The target is an OmpR/PhoB-type domain-containing protein.

Target sequence: MRSGKEILLSDMEFRLLDELFRKRNQIVPTSDLIYALWNTVPTACRANLANLIYRLRNHLGDRSLIVSVHGVGYMLRVSQDYLERIVNQMVTMVVA

Starting nanobody, numbered sequentially along the chain: QVQLVESGGGLVQAGGSLRLSCAVSGRTSSITAMGWFRQAPGKEREFVATITWFFGVTLYADSVKGRFTISRDTAKNMVFLQMNSLKIEDTALYYCAVEWRPPGSSIYSKDGEIYWGQGTQVTVSS

A model of the two together, with the target as the first chain:
Amino acid sequence: MRSGKEILLSDMEFRLLDELFRKRNQIVPTSDLIYALWNTVPTACRANLANLIYRLRNHLGDRSLIVSVHGVGYMLRVSQDYLERIVNQMVTMVVA
Amino acid sequence: QVQLVESGGGLVQAGGSLRLSCAVSGRTSSITAMGWFRQAPGKEREFVATITWFFGVTLYADSVKGRFTISRDTAKNMVFLQMNSLKIEDTALYYCAVEWRPPGSSIYSKDGEIYWGQGTQVTVSS
């Protein structure tokens, strides 16, 4: 059962998204993400990060937006065309 | 599937400021964008500002650029419109709008729906 309180990204999911977005289309090393989110060594929190990535992918509704790069880290893959399309979608739907 | 309630409208002198708020409730799990539109008497409803929900990318109508700022609070399911340097021409009924998509759908998908609030009146006097 869904409820209104469970429908948004958690604070940590938004922080993860912000870190990936600031460096969008670039691989962000796992160690950098763990440090940014938990201020700790890379060997701590790897499972926590993997879980957070899984939840963020589900909540974004397009699993392909976050690319796992084996042995390196994660990347938010968004083109400028993609960004322009999503920001214009609401206006297009209303005006058309 | 979602309900929107606008607030913050009122009477203000030209040059003044107002901040509009919109609270969203219901099935908010797949909100992809929120925005503000307005309709002045005798005119068509026009676009004011929009913000993408997850990425925070904004778009403004030319008539309000530099004066209005849209923002969102994702923890509270709210969007705001800070209106500065108000002009008599800004007088209108302001509507909050939400773009909603089914869970799991792509943000490019044609399954999107727009939900509207009832509007809040902004009146700018000389």
């Amino acid at each position: 059962m869904r409820s209104g309180k469970e429908i948004l990204l958690s604070d940590m999911e938004f922080r993860l998204l912000d870190e990936l977005f600031r460096k969008r289309n670039q691989i962000v090393p796992t160690s950098d993400l763990i440090y940014a989110l938990w201020n700790t060594v890379p060997t701590a929190c790897r499972a926590n990060l993997a879980n957070l990535i899984y939840r963020l992918r589900n909540h974004l509704g397009d699993r392909s937006l976050i690319v796992s790069v084996h042995g390196v880290g994660y990347m938010l893959r968004v083109s400028q065309d993609y960004l322009e399309r999503i920001v214009n979608q609401m206006v297009t739907m209303v005006v058309a | 599937q979602v309900q929107l309630v606008e607030s913050g409208g009122g009477l203000v002198q030209a040059g003044g400021s107002l901040r509009l708020s919109c609270a969203v409730s219901g099935r908010t799990s797949s909100i992809t964008a929120m925005g503000w539109f307005r309709q002045a008497p005798g005119k068509e409803r026009e676009f004011v500002a929009t913000i993408t929900w997850f990425f925070g990318v904004t778009l403004y109508a030319d008539s309000v650029k530099g004066r209005f700022t849209i923002s969102r609070d994702t923890a509270k399911n709210m969007v705001f419109l800070q209106m500065n340097s108000l002009k008599i021409e800004d007088t209108a009924l302001y509507y909050c709008a939400v773009e909603w998509r089914p869970p799991g759908s792509s943000i490019y998908s044609k399954d999107g729906e727009i939900y509207w609030g009832q509007g809040t009146q902004v009146t700018v006097s000389s």

All structures and binding outcomes described here were computed, not measured.

## Variant 1: positions 55 and 101

Changing the binder's phenylalanine 55 to methionine in CDR2 and arginine 101 to phenylalanine in CDR3 gave a variant that ranked worse than the starting design. Phe55 had nestled among the target's Leu17, Phe21, Leu76 and neighboring hydrophobic residues, while Arg101 had hydrogen-bonded to target Gln89. No reliable pose emerged, and either loss could have been responsible.

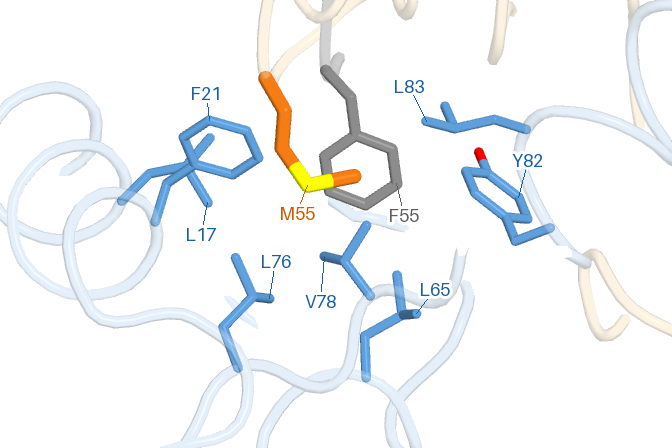
Phenylalanine 55 to methionine near target Leu17, Phe21 and Leu76, with the old side chain gray, the new one orange and target residues blue. Here and below, any dashes link polar atoms that lie close in one sampled model; the text counts only contacts that most of the models share.

## Variant 2: position 50

With threonine 50 changed to lysine in CDR2, predicted affinity fell. Thr50 had grazed target Val87, Met90 and Val91. The variant could not be placed with confidence, but a long, charged side chain probably suited this nonpolar surface poorly.

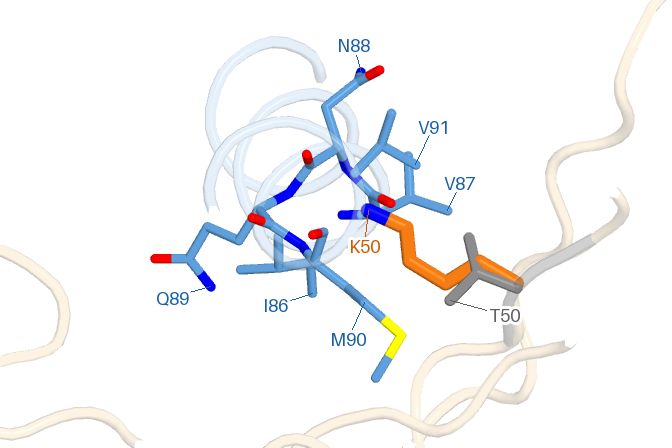
Threonine 50 to lysine, overlaid on the earlier pose beside target Val87, Met90 and Val91.

## Variant 3: position 59

Changing leucine 59 to aspartate in CDR2 was predicted to destabilize the complex. Leu59 had rested against target Val87 and Asn88. The new pose was uncertain, though trading hydrophobic cover for a charge was a plausible cost.

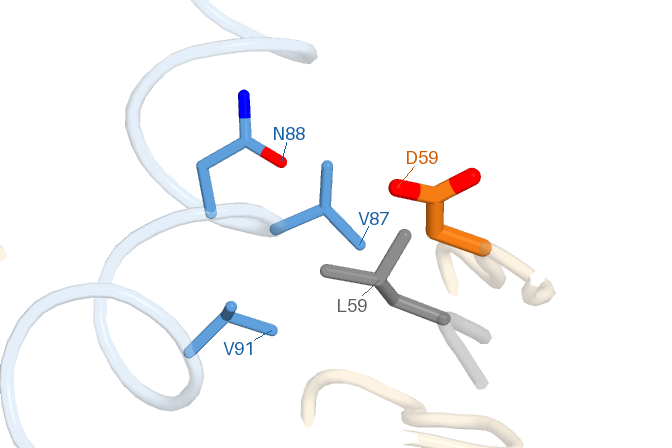
Leucine 59 to aspartate beside target Val87, Asn88 and Val91.

## Variant 4: position 58

The change of threonine 58 to phenylalanine in CDR2 left the ranking about the same. Both side chains only brushed target Val87, so the ring apparently found little to grip. The starting design remained the current lead.

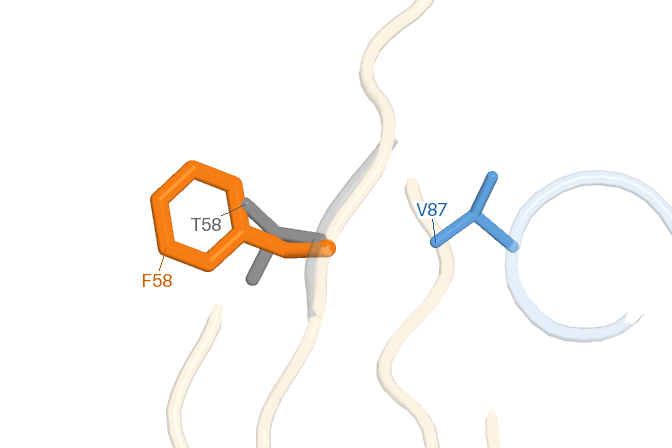
Threonine 58 to phenylalanine near target Val87.

## Variant 5: position 52

A variant changing threonine 52 to phenylalanine in CDR2 ranked worse. The compact threonine had fitted against target Ile86 and Val87. A ring may have been too bulky there, although no dependable pose was available to show it.

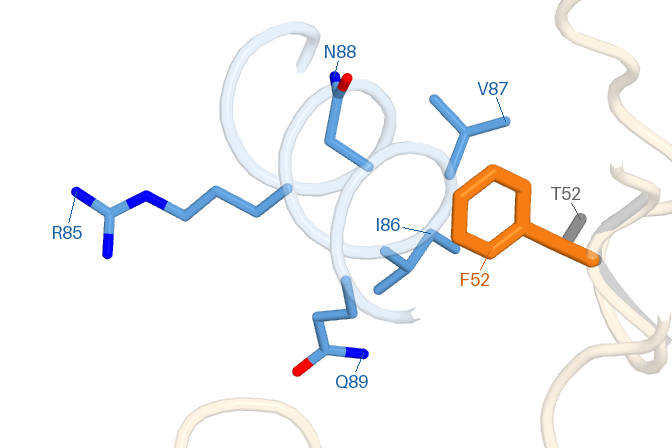
Threonine 52 to phenylalanine, overlaid on the earlier pose beside target Ile86 and Val87.

## Variant 6: position 99

With glutamate 99 changed to threonine in CDR3, predicted affinity rose, and this variant became the current lead. Glu99 had touched target Met93; Thr99 kept that contact, reached Met90 and hydrogen-bonded to Gln89. The binder's Thr32 also gained a hydrogen bond to Gln89, while its Ile114 lost hydrophobic contacts. Removing a charge beside the methionines plausibly helped.

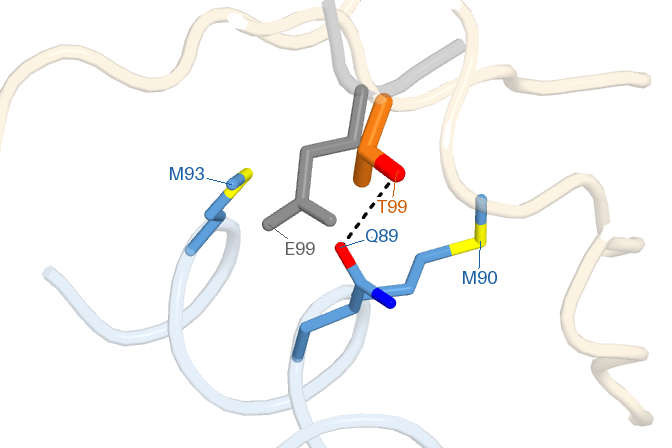
Glutamate 99 to threonine beside target Gln89, Met90 and Met93.

## Variant 7: positions 26 and 33

Two CDR1 changes, glycine 26 to glutamate and alanine 33 to threonine, improved the modelled interface greatly, and both were carried forward. Position 26 made no persistent target contact in either form. Ala33 had leaned on target Gln89, whereas Thr33 only skimmed Ile86, Gln89 and Met90. Elsewhere, the binder's Arg27, Ser29 and Thr50 gained packing against target Leu8, His59 and Val87, respectively. The local contacts did not explain so large a gain, and neither change could be credited alone.

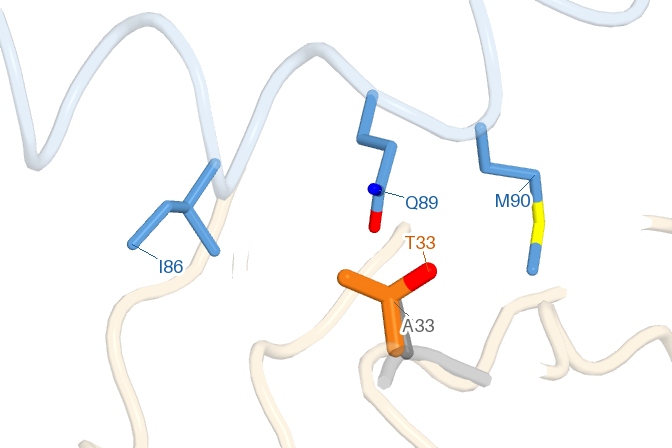
Alanine 33 to threonine beside target Ile86, Gln89 and Met90.

## Variant 8: positions 54 and 107

Combining phenylalanine 54 to isoleucine in CDR2 with isoleucine 107 to tyrosine in CDR3 made predicted affinity fall sharply. Position 54 kept target Leu9 and Leu17 but exchanged His59 and Leu60 for Phe14. Ile107 had contacted target Leu60, Tyr82 and Ile86, with a backbone hydrogen bond to Leu60; Tyr107 merely grazed Leu60. Both positions thus lost contact around Leu60, though their effects could not be separated.

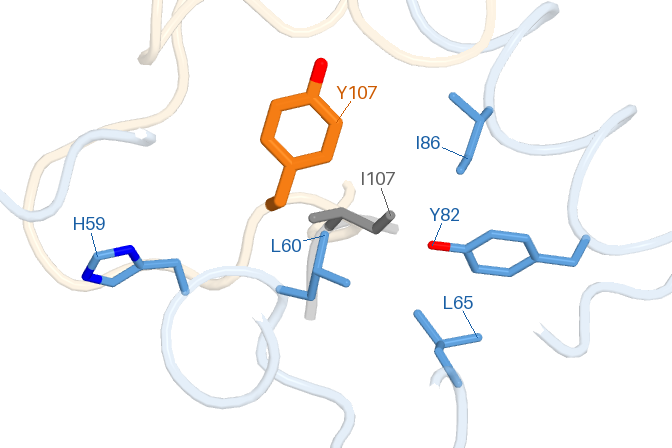
Isoleucine 107 to tyrosine near target Leu60, Tyr82 and Ile86.

## Variant 9: positions 52 and 54

Changing threonine 52 to valine and phenylalanine 54 to isoleucine in CDR2 produced a worse ranking than the current lead. Val52 preserved the packing against target Ile86 and Val87, but Ile54 retained only Leu17, losing Leu9, His59 and Leu60. This pointed to the missing ring, although the valine and contact shifts elsewhere may have contributed.

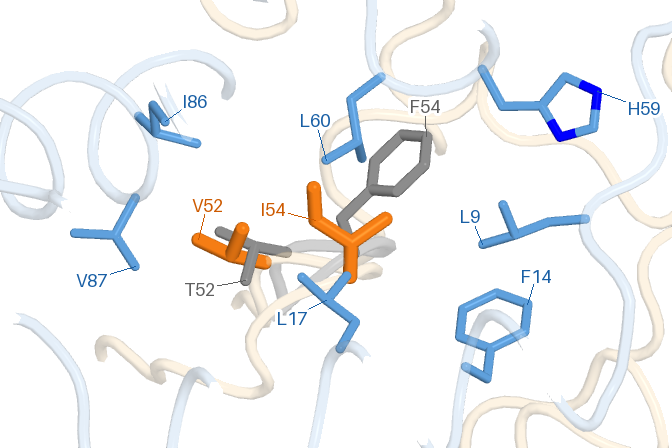
Threonine 52 to valine and phenylalanine 54 to isoleucine near target Leu9, Leu17, Leu60, Ile86 and Val87.

## Variant 10: position 108

The change of tyrosine 108 to asparagine in CDR3 was predicted to stabilize the complex and joined the current lead. Tyr108 had lain against target Tyr82, Arg85 and Ile86, whereas Asn108 touched only Tyr82. A backbone hydrogen bond to target Gln89 passed from the binder's Ser109 to its Ile107. The smaller side chain may have let the loop settle more favorably.

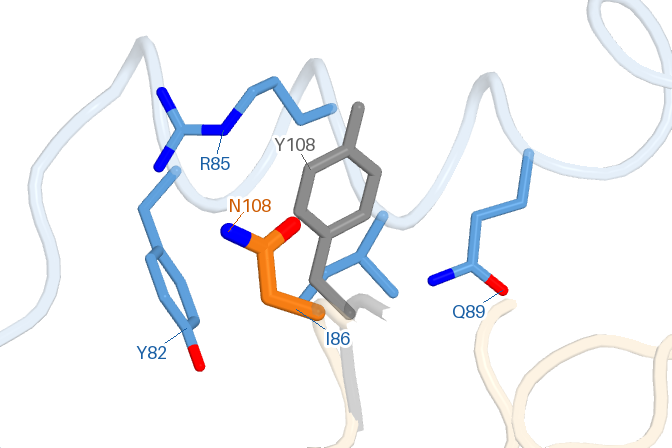
Tyrosine 108 to asparagine beside target Tyr82, Arg85, Ile86 and Gln89.

## Variant 11: positions 55 and 114

A variant pairing phenylalanine 55 to valine in CDR2 with isoleucine 114 to aspartate in CDR3 ranked far worse. Phe55 had occupied the hydrophobic patch around target Leu17 and Phe21, and Ile114 had covered target Met93 and Val94. No trustworthy pose resulted; shrinking one side chain and charging the other could each have undermined nonpolar packing.

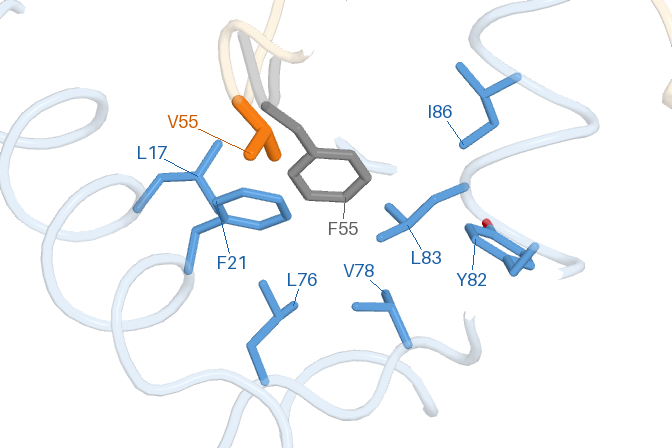
Phenylalanine 55 to valine, overlaid on the earlier pose among target Leu17, Phe21, Leu76 and Leu83.

## Variant 12: position 105

When serine 105 was changed to proline in CDR3, the modelled interface deteriorated severely. Ser105 had lightly touched target Leu60 and Gly61, and Pro105 brushed only Gly61. The binder's Thr32 and Thr99 lost their hydrogen bonds to target Gln89. Because proline restricts the backbone, the damage may have spread through altered loop geometry.

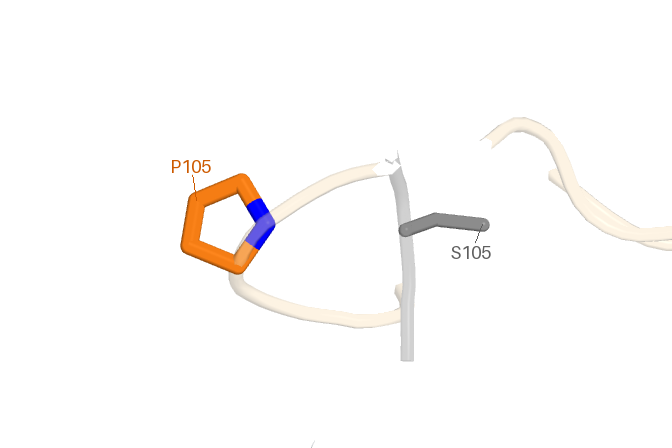
Serine 105 to proline, with the old binder overlaid on the new pose and no target residue near enough to draw.

## Variant 13: position 107

Predicted affinity fell steeply on changing isoleucine 107 to tryptophan in CDR3. Trp107 still met target Leu60, Tyr82 and Ile86, but its backbone hydrogen bond to Leu60 was gone. The binder's Phe55 also lost target Ile86, and its Asn108 lost target Tyr82, suggesting that the large ring crowded its neighbors.

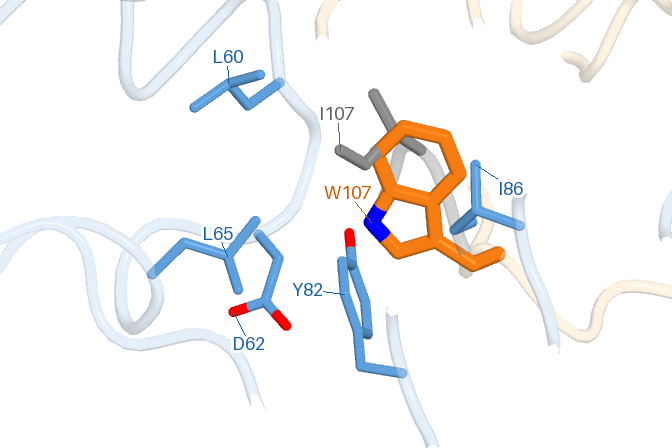
Isoleucine 107 to tryptophan near target Leu60, Tyr82 and Ile86, with the old binder overlaid on the new pose.

## Variant 14: position 55

Changing phenylalanine 55 to aspartate in CDR2 was predicted to destabilize the complex greatly. The pose shifted, and packing against target Leu17, Phe21, Leu76, Leu83 and Ile86 gave way to a salt bridge with Arg24. That ion pair apparently could not repay the lost hydrophobic burial. Made alone, this change isolated the importance of position 55.

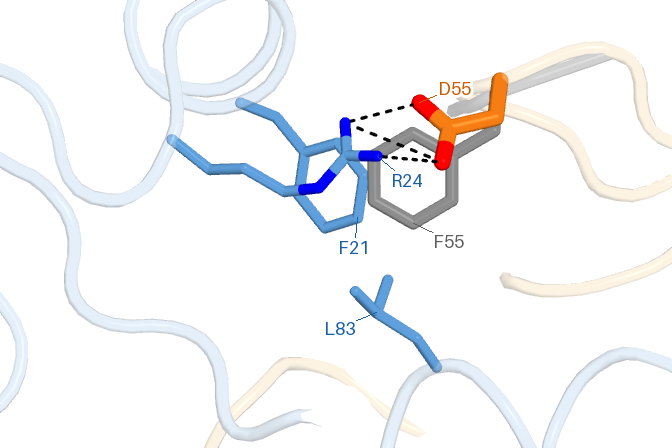
Phenylalanine 55 to aspartate near target Phe21, Arg24 and Leu83, with the old binder overlaid on the new pose.

## Variant 15: position 99

Predicted affinity held roughly steady with threonine 99 changed to leucine in CDR3, so the current lead kept threonine. Leu99 lay against target Gln89 and Met93 without threonine's hydrogen bond to Gln89. The earlier gain at this position therefore probably owed more to removing glutamate than to forming that bond.

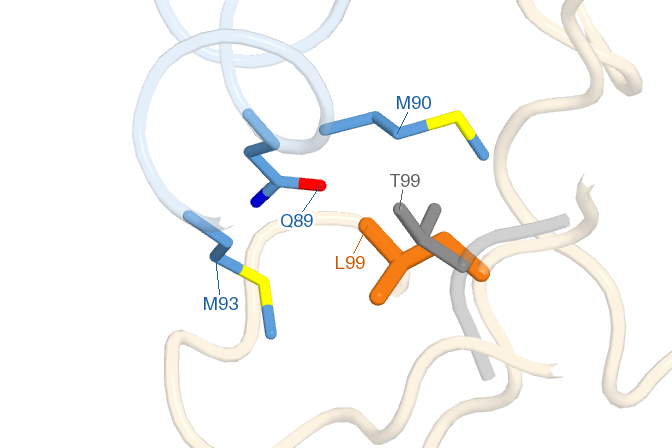
Threonine 99 to leucine beside target Gln89, Met90 and Met93.

## Variant 16: position 32

A variant changing threonine 32 to asparagine in CDR1 ranked about level with the current lead and was not retained. Both small polar residues hydrogen-bonded to target Gln89, so either seemed able to fill the role.

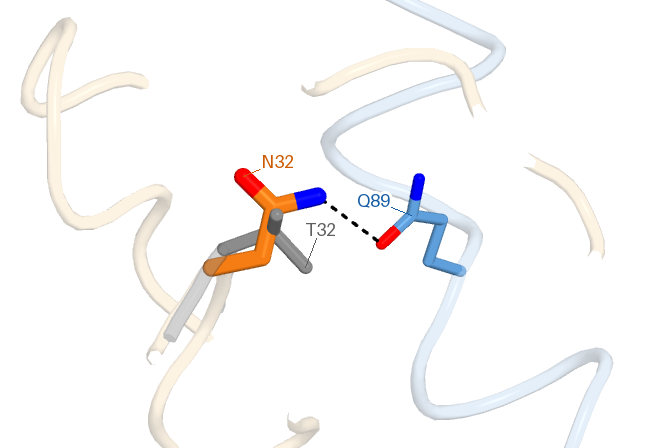
Threonine 32 to asparagine beside target Gln89.

## Variant 17: position 107

Changing isoleucine 107 to leucine in CDR3 made little difference to predicted affinity, and isoleucine stayed. Leu107 kept target Ile86 and the backbone hydrogen bond to Gln89, but lost Tyr82 and Leu60, including the backbone bond to the latter. Since those losses were tolerated, bulk seemed the likelier problem with tryptophan, and perhaps with tyrosine.

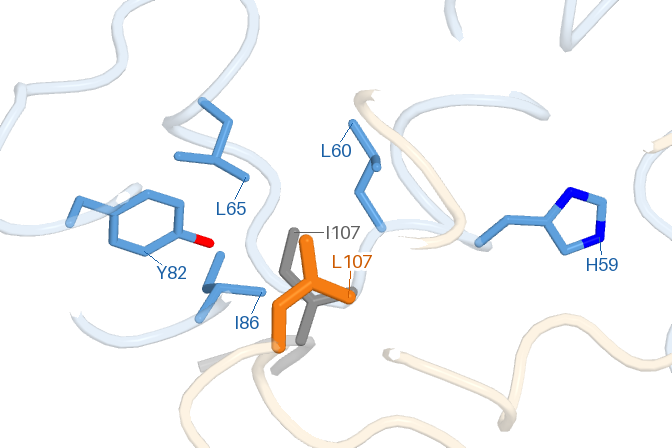
Isoleucine 107 to leucine near target Leu60, Tyr82 and Ile86.

## Variant 18: position 35

With glycine 35 changed to methionine in CDR1, the design ranked far worse. Gly35 had only just reached target Met90, and the variant had no well-defined pose. There may have been no room for a long side chain, either at the interface or within the nanobody.

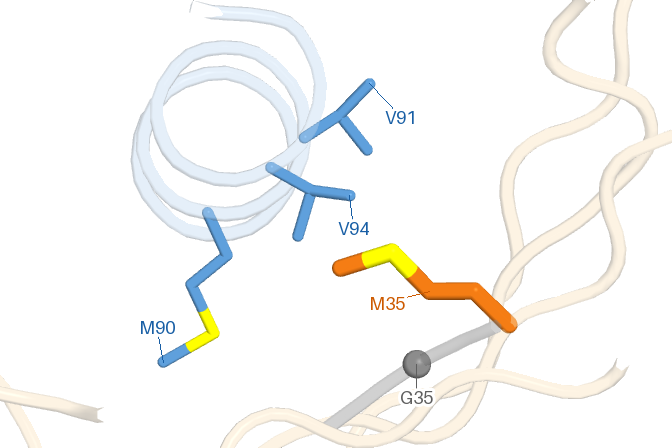
Glycine 35 to methionine near target Met90, Val91 and Val94.

## Variant 19: position 33

The change of threonine 33 to asparagine in CDR1 left the ranking essentially unchanged and was not adopted. In the current lead, Thr33 rested against target Ile86; Asn33 instead hydrogen-bonded to that residue's backbone and touched Met90. The binder's Thr99 lost its bond to target Gln89, so gains and losses may have cancelled.

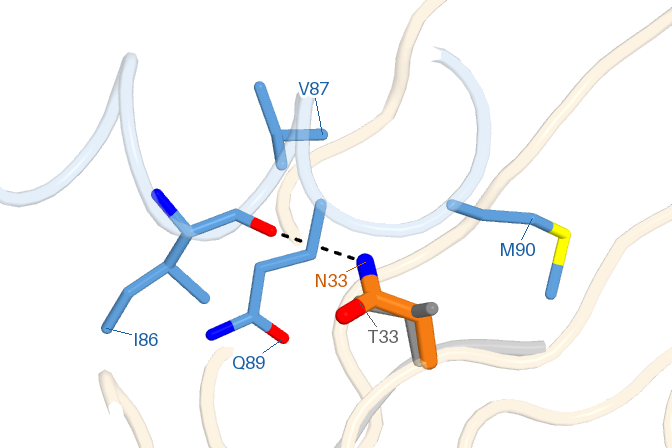
Threonine 33 to asparagine beside target Ile86, Gln89 and Met90.

## What the predictions favored

The best design was variant 10, which ranked far better than the start. It carried glycine 26 to glutamate, alanine 33 to threonine, glutamate 99 to threonine and tyrosine 108 to asparagine.

Final sequence: QVQLVESGGGLVQAGGSLRLSCAVSERTSSITTMGWFRQAPGKEREFVATITWFFGVTLYADSVKGRFTISRDTAKNMVFLQMNSLKIEDTALYYCAVTWRPPGSSINSKDGEIYWGQGTQVTVSS

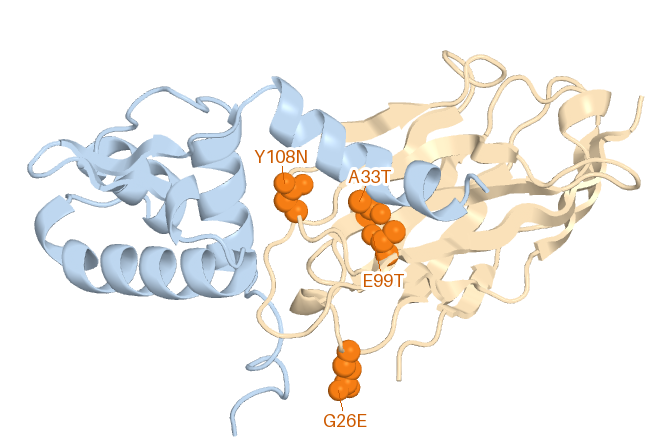
The final complex, with the target pale blue, the binder pale orange and side chains differing from the start as orange spheres.

The predictions favored a binder that covered the target's hydrophobic surface. In CDR2, this meant keeping aromatic Phe55 against target Leu17, Phe21, Leu76, Leu83 and Ile86, and probably Phe54 against target Leu9, Leu17 and Leu60. The binder's framework residues Phe37, Phe47 and Trp116, together with Ile114 in CDR3, covered the target helix from Met90 to Val94.

In CDR3, the predictions preferred an aliphatic residue at 107, an uncharged one at 99 and asparagine over tyrosine at 108. In CDR1, threonine or asparagine served at 32 and 33, near target Gln89 and Ile86. The changes to avoid, by these predictions, were charges at binder positions 50, 55 and 59, bulky side chains at 35, 52 and 107, and proline at 105.